# Editing a minibinder against peptidyl-tRNA hydrolase

The target is peptidyl-tRNA hydrolase from Eumetazoa: MASKLVQYVVVRGDLLRSMSWPTGAVIAQACHACSAVIWLFKDDPNTIEYAKDIDHMHKVVLEAKDEEQLNNISMALTADNIDHKLWIEQPENYVTCLATKPYTKDQIQKYFKKLKLFK

The starting design is a 91-residue minibinder: GGLSRKQRRAVMRALKAILQEAKEKNLTAEQLQQLIRQRLRDAKNEEEAEKLLKEMKGMSLDEQIEHLRKYLRKYLAALEADDDDDDDDEQ

Modelled complex:
């Protein structure tokens, strides 16, 4: 375990701030994205290594202002082959949250430098 | 002529979705080509789909996926240039 693995999680802040979603519903979006990305990449060596220390599954939770900003980050990640999952909430069909596969911070933090922690 | 800014955004969204689905479903090369045609047709850019498919003729699955990533990067760069031109006469 040479380098610590982390997940980056990006939540649309406008769900809470502009669209008045209940806090629990917004939190559920992050839960959905994290569950989905781990399952999607369950056989990936990074995911396996991350899950070995189940009590220390670290995440960085950041805020995107709206769906467009979230999608732009996803496009940059996709273009550079950075594994992630966008959660699309049904039945509304809204993109709500992005979660990466586990990576070292050095590998992925540059994609998120403009975002603030979700507070 | 060329694609409008709105059309470029639509193509970029389609390319992202294609690449994401390819990873999620472990598509074959044939399934990937079928998906490209379907997604770009749905985005009203069937000509772009045929252009891409022609460029990828003879490529392995991995080569096709990397070609799509390169194409998406090209559109990202072009979109940023157009946004700068539209917004950033710095006025």
């Amino acid at each position: 375990m040479a380098s610590k693995l982390v997940q980056y999680v990006v939540v649309r802040g406008d769900l809470l701030r502009s669209m008045s979603w209940p806090t629990g519903a917004v939190i559920a979006q992050a839960c959905h994205a994290c569950s989905a990305v781990i399952w999607l990449f369950k056989d990936d060596p990074n995911t396996i290594e991350y899950a070995k220390d189940i009590d220390h599954m670290h995440k960085v939770v950041l805020e995107a202002k709206d769906e467009e900003q979230l999608n732009n980050i996803s496009m940059a990640l996709t273009a550079d082959n950075i594994d992630h999952k966008l959660w699309i909430e049904q039945p509304e069909n809204y993109v709500t949250c992005l979660a990466t596969k586990p990576y070292t911070k050095d590998q992925i933090q540059k994609y998120f430098k403009k975002l603030k922690l979700f507070k | 002529g060329g694609l409008s800014r709105k059309q470029r955004r639509a193509v970029m969204r389609a390319l992202k979705a294609i690449l994401q689905e390819a990873k999620e479903k472990n598509l074959t090369a044939e399934q990937l080509q079928q998906l490209i045609r379907q997604r770009l047709r749905d985005a009203k850019n069937e000509e772009e789909a045929e252009k891409l498919l022609k460029e990828m003729k003879g490529m392995s699955l991995d080569e096709q996926i990397e070609h799509l990533r390169k194409y998406l990067r090209k559109y990202l760069a072009a979109l940023e240039a157009d946004d700068d031109d539209d917004d950033d006469d710095e006025q």

Every structure here, and every verdict on whether an edit strengthens, weakens or maintains binding, comes from computation rather than measurement.

## K23L, E24G and L76E

Together, these edits give a predicted loss against the incumbent, the best design so far. In the starting binder, K23 hydrogen-bonds to target N81 and forms a salt bridge with D83. Binder E24 lies against target L40 and pairs with K85, while binder L76 rests on target M75. The variant removes both charge pairs and puts an acid beside a greasy methionine. It has no reliable modelled pose, and no single edit can be blamed.

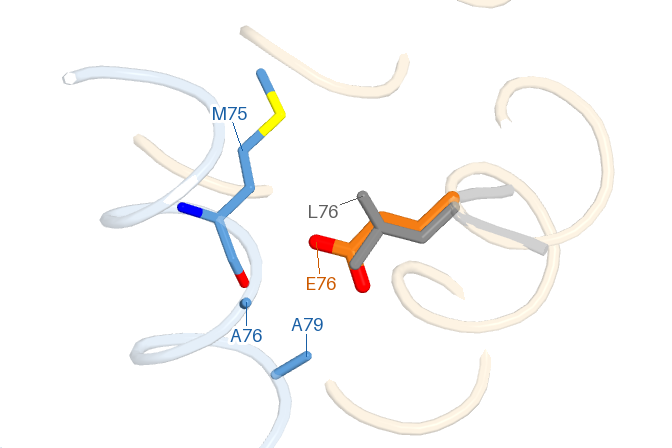
L76E is shown near target M75, A76 and A79, with the variant laid onto the earlier design's pose, the old side chain gray, the new one orange and target residues blue. The close-ups each come from a single predicted structure, whose polar contacts are dashed; only those that persist from model to model count as bonds in the text.

## L76P

Proline at binder position 76 leaves predicted affinity about the same. Leucine's contact with target M75 disappears, as do binder R9's hydrogen bond to target N72 and binder R73's salt bridge with target D80. Proline usually disturbs a helix, so this tolerance in helix 4 suggests the interface asks little of the position. The incumbent stays.

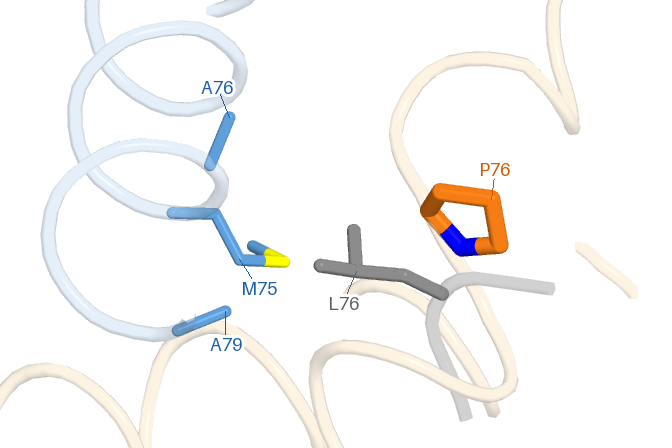
L76P is shown with target M75, A76 and A79.

## R73F

R73F is expected to reduce affinity. From helix 4, the binder's arginine lies against target A79, hydrogen-bonds to its backbone and reaches the acid of D80. Phenylalanine offers bulk but neither a hydrogen-bond donor nor a charge, which may be why no trustworthy pose emerges.

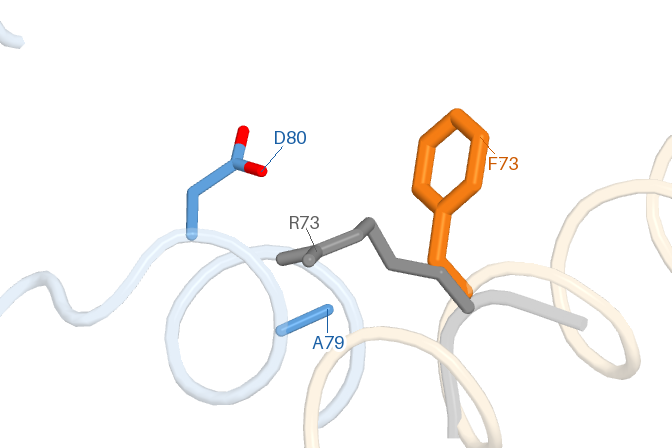
R73F appears alongside target A79 and D80.

## L19Y

Tyrosine at position 19 brings a predicted loss. The binder's leucine, in helix 1, sits against target T78. A longer, rigid ring may not fit where that compact hydrophobic side chain does, though the variant's placement is too uncertain to show a clash.

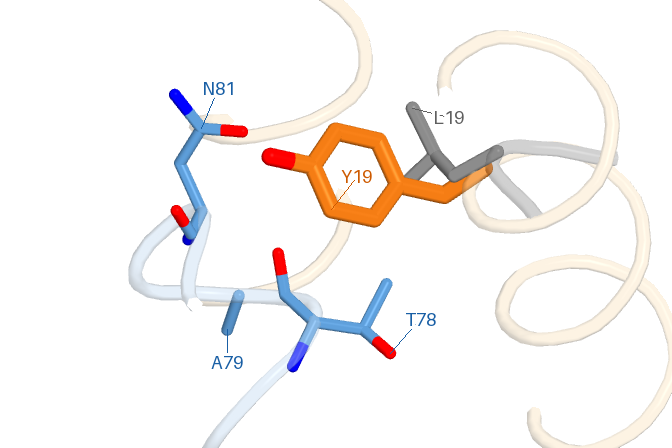
L19Y is shown near target T78, A79 and N81, with the variant laid onto the earlier design's pose.

## R69D

With R69D, affinity is expected to fall. The binder's arginine extends from helix 4 to touch and hydrogen-bond with N81, in a target loop. Aspartate is much shorter and brings negative charge toward a region containing target D80 and D83. Either change could matter, and the model finds no dependable pose.

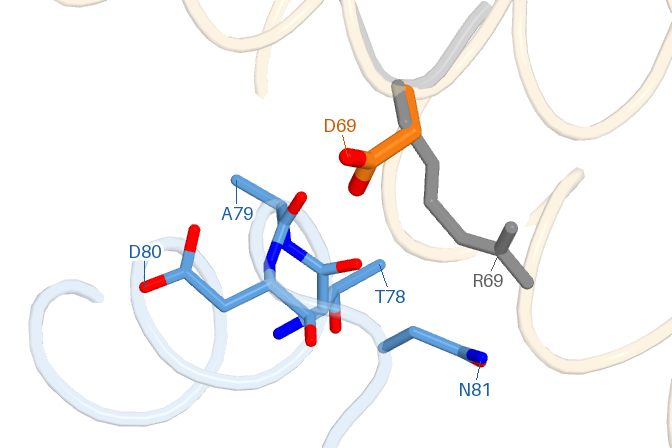
R69D is shown near target T78, A79, D80 and N81, with the variant laid onto the earlier design's pose.

## L76T

L76T makes no appreciable difference to predicted binding. Threonine touches target M75 just as leucine does, despite being smaller and more polar. Together with the proline result, this suggests that a large hydrophobic side chain is optional here. The incumbent keeps its leucine.

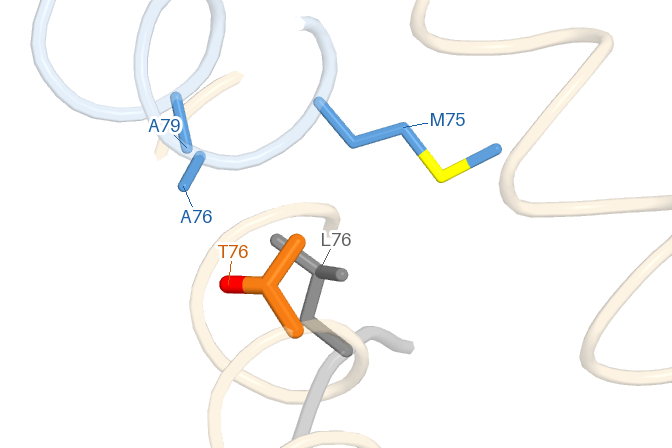
L76T appears with target M75, A76 and A79.

## R9L, L19N and E24D

This combination is a predicted loss. In the incumbent, R9 hydrogen-bonds to target N72, which a leucine side chain cannot do. L19N puts a polar amide where leucine meets target T78, and E24D shortens the acid that reaches target K85. Any of these could contribute, and the variant has no clear pose to help separate them.

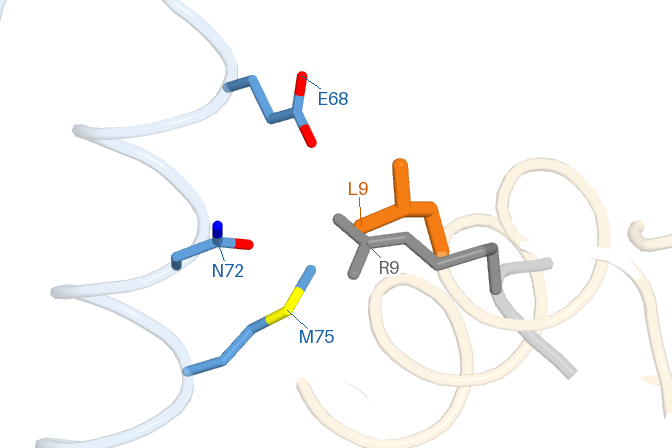
R9L is shown with target E68, N72 and M75.

## R13F, Q20R and R73M

These edits are expected to reduce affinity, and they leave the binder's placement uncertain. Beforehand, binder R13 rests on target M75, and binder Q20 only grazes target T78 and H84. Methionine at 73 gives up arginine's polar links to target A79 and D80. That echoes R73F and could be enough to explain the result, so it says little about the ring at 13 or the charge at 20.

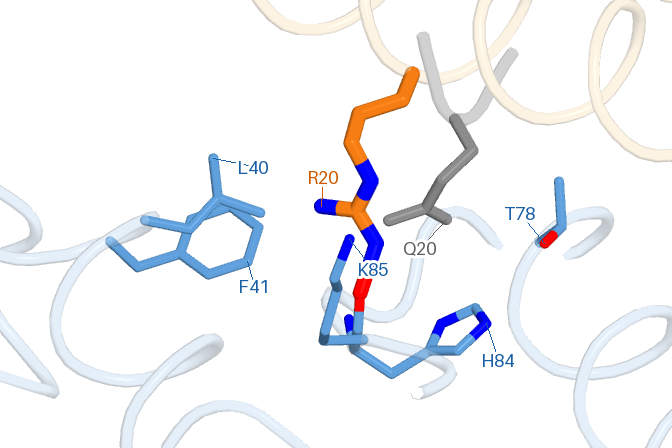
Q20R appears among target L40, F41, T78, H84 and K85.

## R73E

Reversing the charge at position 73 produces a predicted loss, with no convincing pose. Glutamate cannot donate a hydrogen bond to the backbone of target A79, and it would face a like charge at D80. Since uncharged phenylalanine also fares poorly, the likelier common cause is the absence of arginine's combined reach, hydrogen bonding and positive charge.

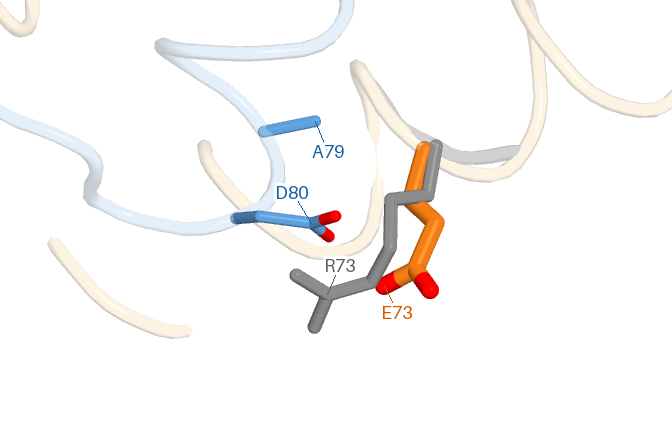
R73E is shown with target A79 and D80.

## K23Y, E24W and R69H

Predicted binding weakens with this aromatic trio. Rings replace binder K23 and E24, removing the salt bridges to target D83 and K85, while histidine has less reach toward target N81 than binder R69 does. Lost charge pairing and added bulk are both plausible causes, but no credible pose is available to distinguish them.

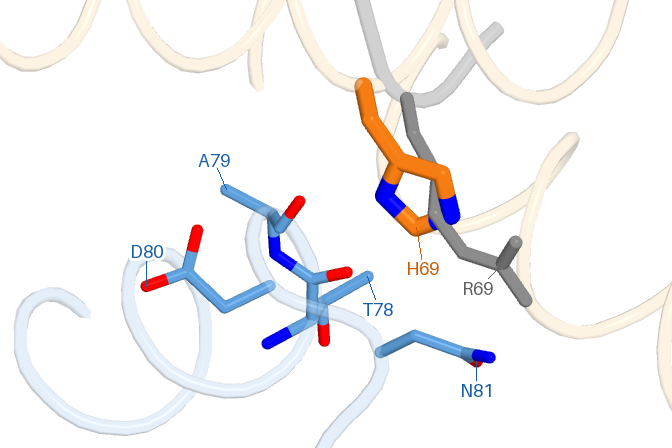
R69H appears beside target T78, A79, D80 and N81.

## R69N

R69N is also expected to reduce affinity. Asparagine could in principle hydrogen-bond to target N81 as the binder's arginine does, yet the variant settles into no reliable pose. Because this replacement is neutral, repulsion alone cannot account for the results at 69. Length, positive charge or both seem to matter.

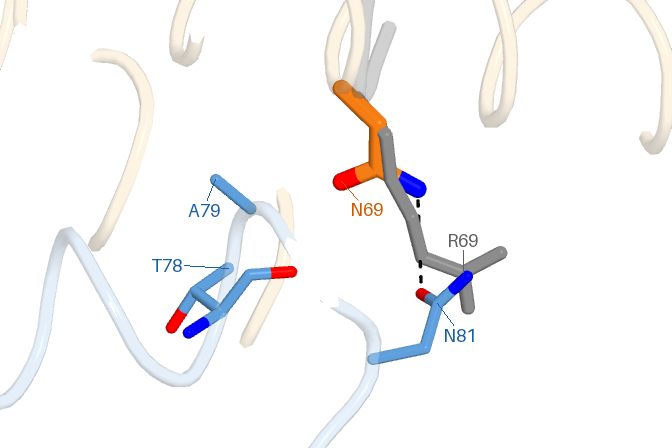
R69N is shown with target T78, A79 and N81.

## K23N

Predicted affinity holds roughly steady with K23N. The binder loses lysine's hydrogen bond to target N81, and the salt bridge with D83 becomes a hydrogen bond from asparagine. A neutral polar partner for D83 therefore appears sufficient. With no advantage to the change, the incumbent retains K23.

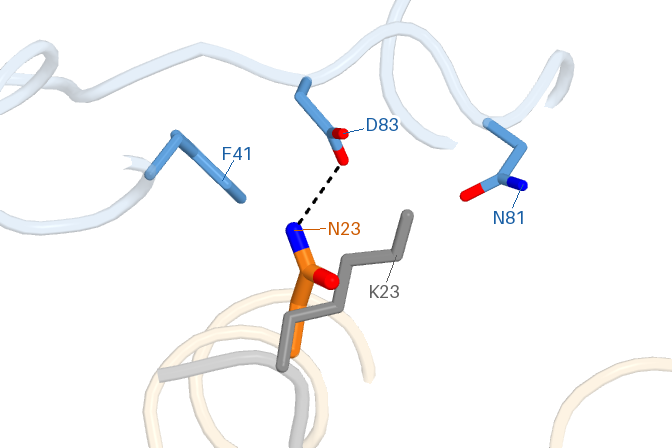
K23N appears with target F41, N81 and D83.

## M12K, K16E and E24I

The outcome for this set is a predicted loss. M12K introduces charge where the binder's methionine meets target M75. K16E reverses the charge of a residue that hydrogen-bonds to target N71 and S74 and lies across S74, M75 and T78. E24I removes the partner of target K85. The pose is unresolved, and the individual effects remain unknown.

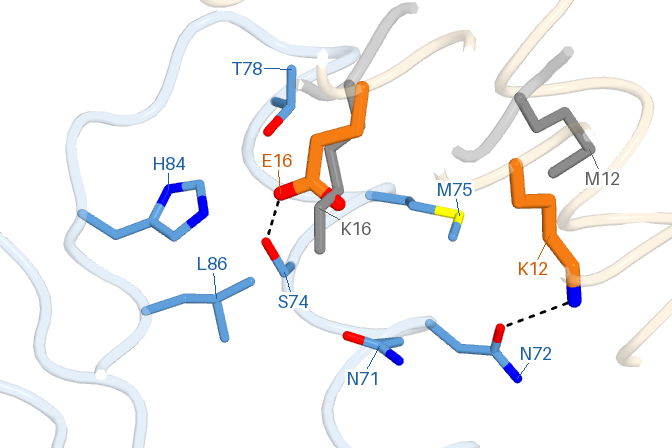
K16E and M12K are shown with target N71, N72, S74, M75, T78, H84 and L86.

## R13Y

R13Y is a predicted gain and becomes the new incumbent. Where the binder's arginine touches only target M75, tyrosine lies against both M75 and N71. Binder R9 also picks up contact with target E68. A flat ring probably covers this stretch of target helix better than a flexible charged chain, and aromatic rings often pair well with methionine. The earlier variant containing R13F also lacked R73, so it was no clean test of this idea.

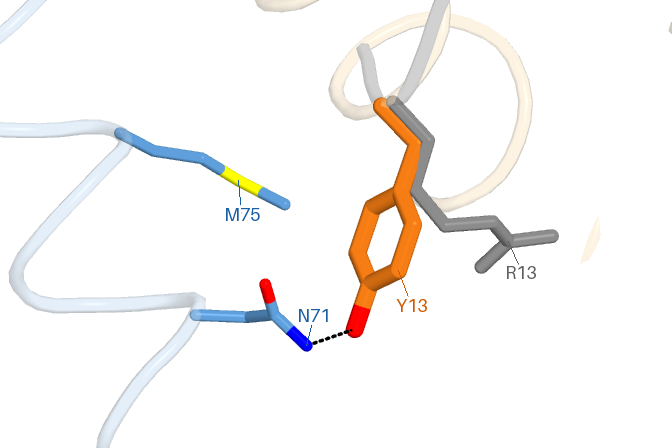
R13Y is shown with target N71 and M75.

## K16H

Added to the Y13 design, K16H is expected to enhance affinity and is carried forward. In that design, lysine hydrogen-bonds to target N71. Histidine bonds to S74 instead, while keeping the packing against S74, M75 and T78. Binder Q20 gains a hydrogen bond to target T78, although binder R9 loses touch with target E68, and binder L76 with target A76. The compact polar ring may suit this partly polar surface, but the contacts show a trade and do not fully explain the gain.

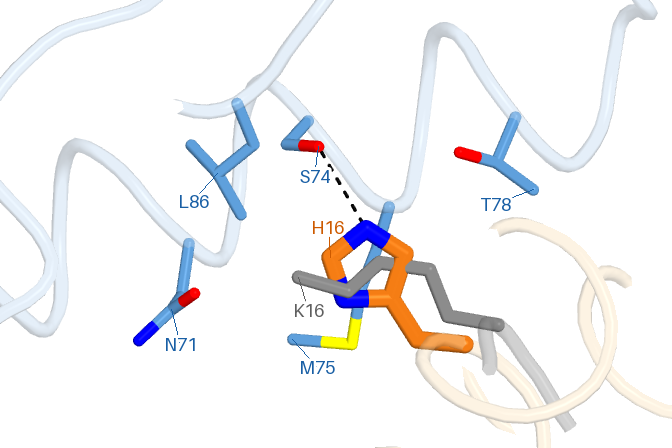
K16H appears with target N71, S74, M75, T78 and L86.

## N26R, R39Y and I65Q

Made on the incumbent carrying Y13 and H16, these edits deliver a predicted gain and are kept. Binder N26, in a loop, has no lasting contact with the target, whereas arginine reaches the backbone of target L40 and hydrogen-bonds to it. Positions 39 in helix 2 and 65 in helix 4 make no persistent target contact before or after. The new bond is an appealing explanation, but the other edits could act through the binder's fold, and none is tested alone.

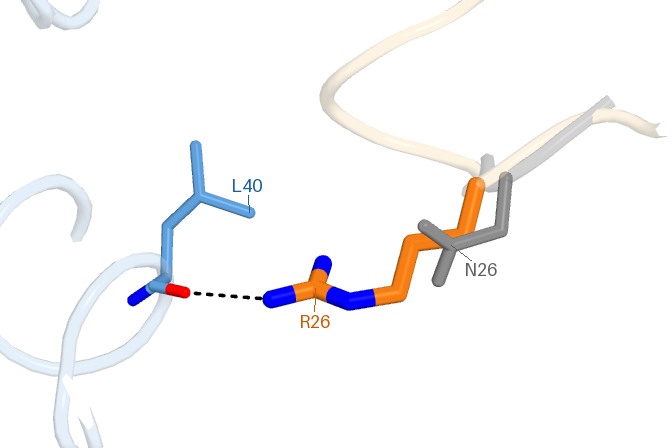
N26R is shown with target L40.

## The resulting design

The best design overall carries R13Y, K16H, N26R, R39Y and I65Q: GGLSRKQRRAVMYALHAILQEAKEKRLTAEQLQQLIRQYLRDAKNEEEAEKLLKEMKGMSLDEQQEHLRKYLRKYLAALEADDDDDDDDEQ

Its predicted binding is far better than the starting design's, and its interface is modelled with confidence.

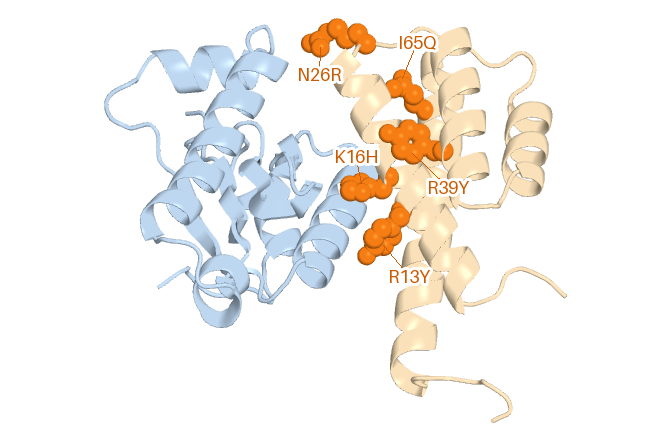
The whole final complex is shown with the target pale blue, the binder pale orange and side chains that differ from the start as orange spheres.

## What this target wants from a binder

The predictions favor a binder whose helices 1 and 4 cover the target helix around M75, T78 and A79. Hydrophobic M12 meets target M75, L19 meets T78, and L72 meets T78 and A79. The edits with individual support place a tyrosine ring at binder position 13, against target N71 and M75, and a histidine at 16, bonded to target S74.

Around that patch, the modelled interface relies on polar side chains. Binder R73 engages the target's A79 backbone and D80, while binder R69 ends up packed against target A79 and N81. Both are best left as arginine. Binder position 23 can serve target D83 with lysine or asparagine. The final model also pairs binder R9 with target E68, Q20 with T78, E24 with K85 and R26 with the L40 backbone, though none of these is tested in isolation.

The predictions argue against tyrosine at binder position 19, short replacements at 69, and phenylalanine or glutamate at 73. Changing several contact residues at once also fares poorly each time. Position 76 is more forgiving, accepting threonine or proline with little change in predicted affinity.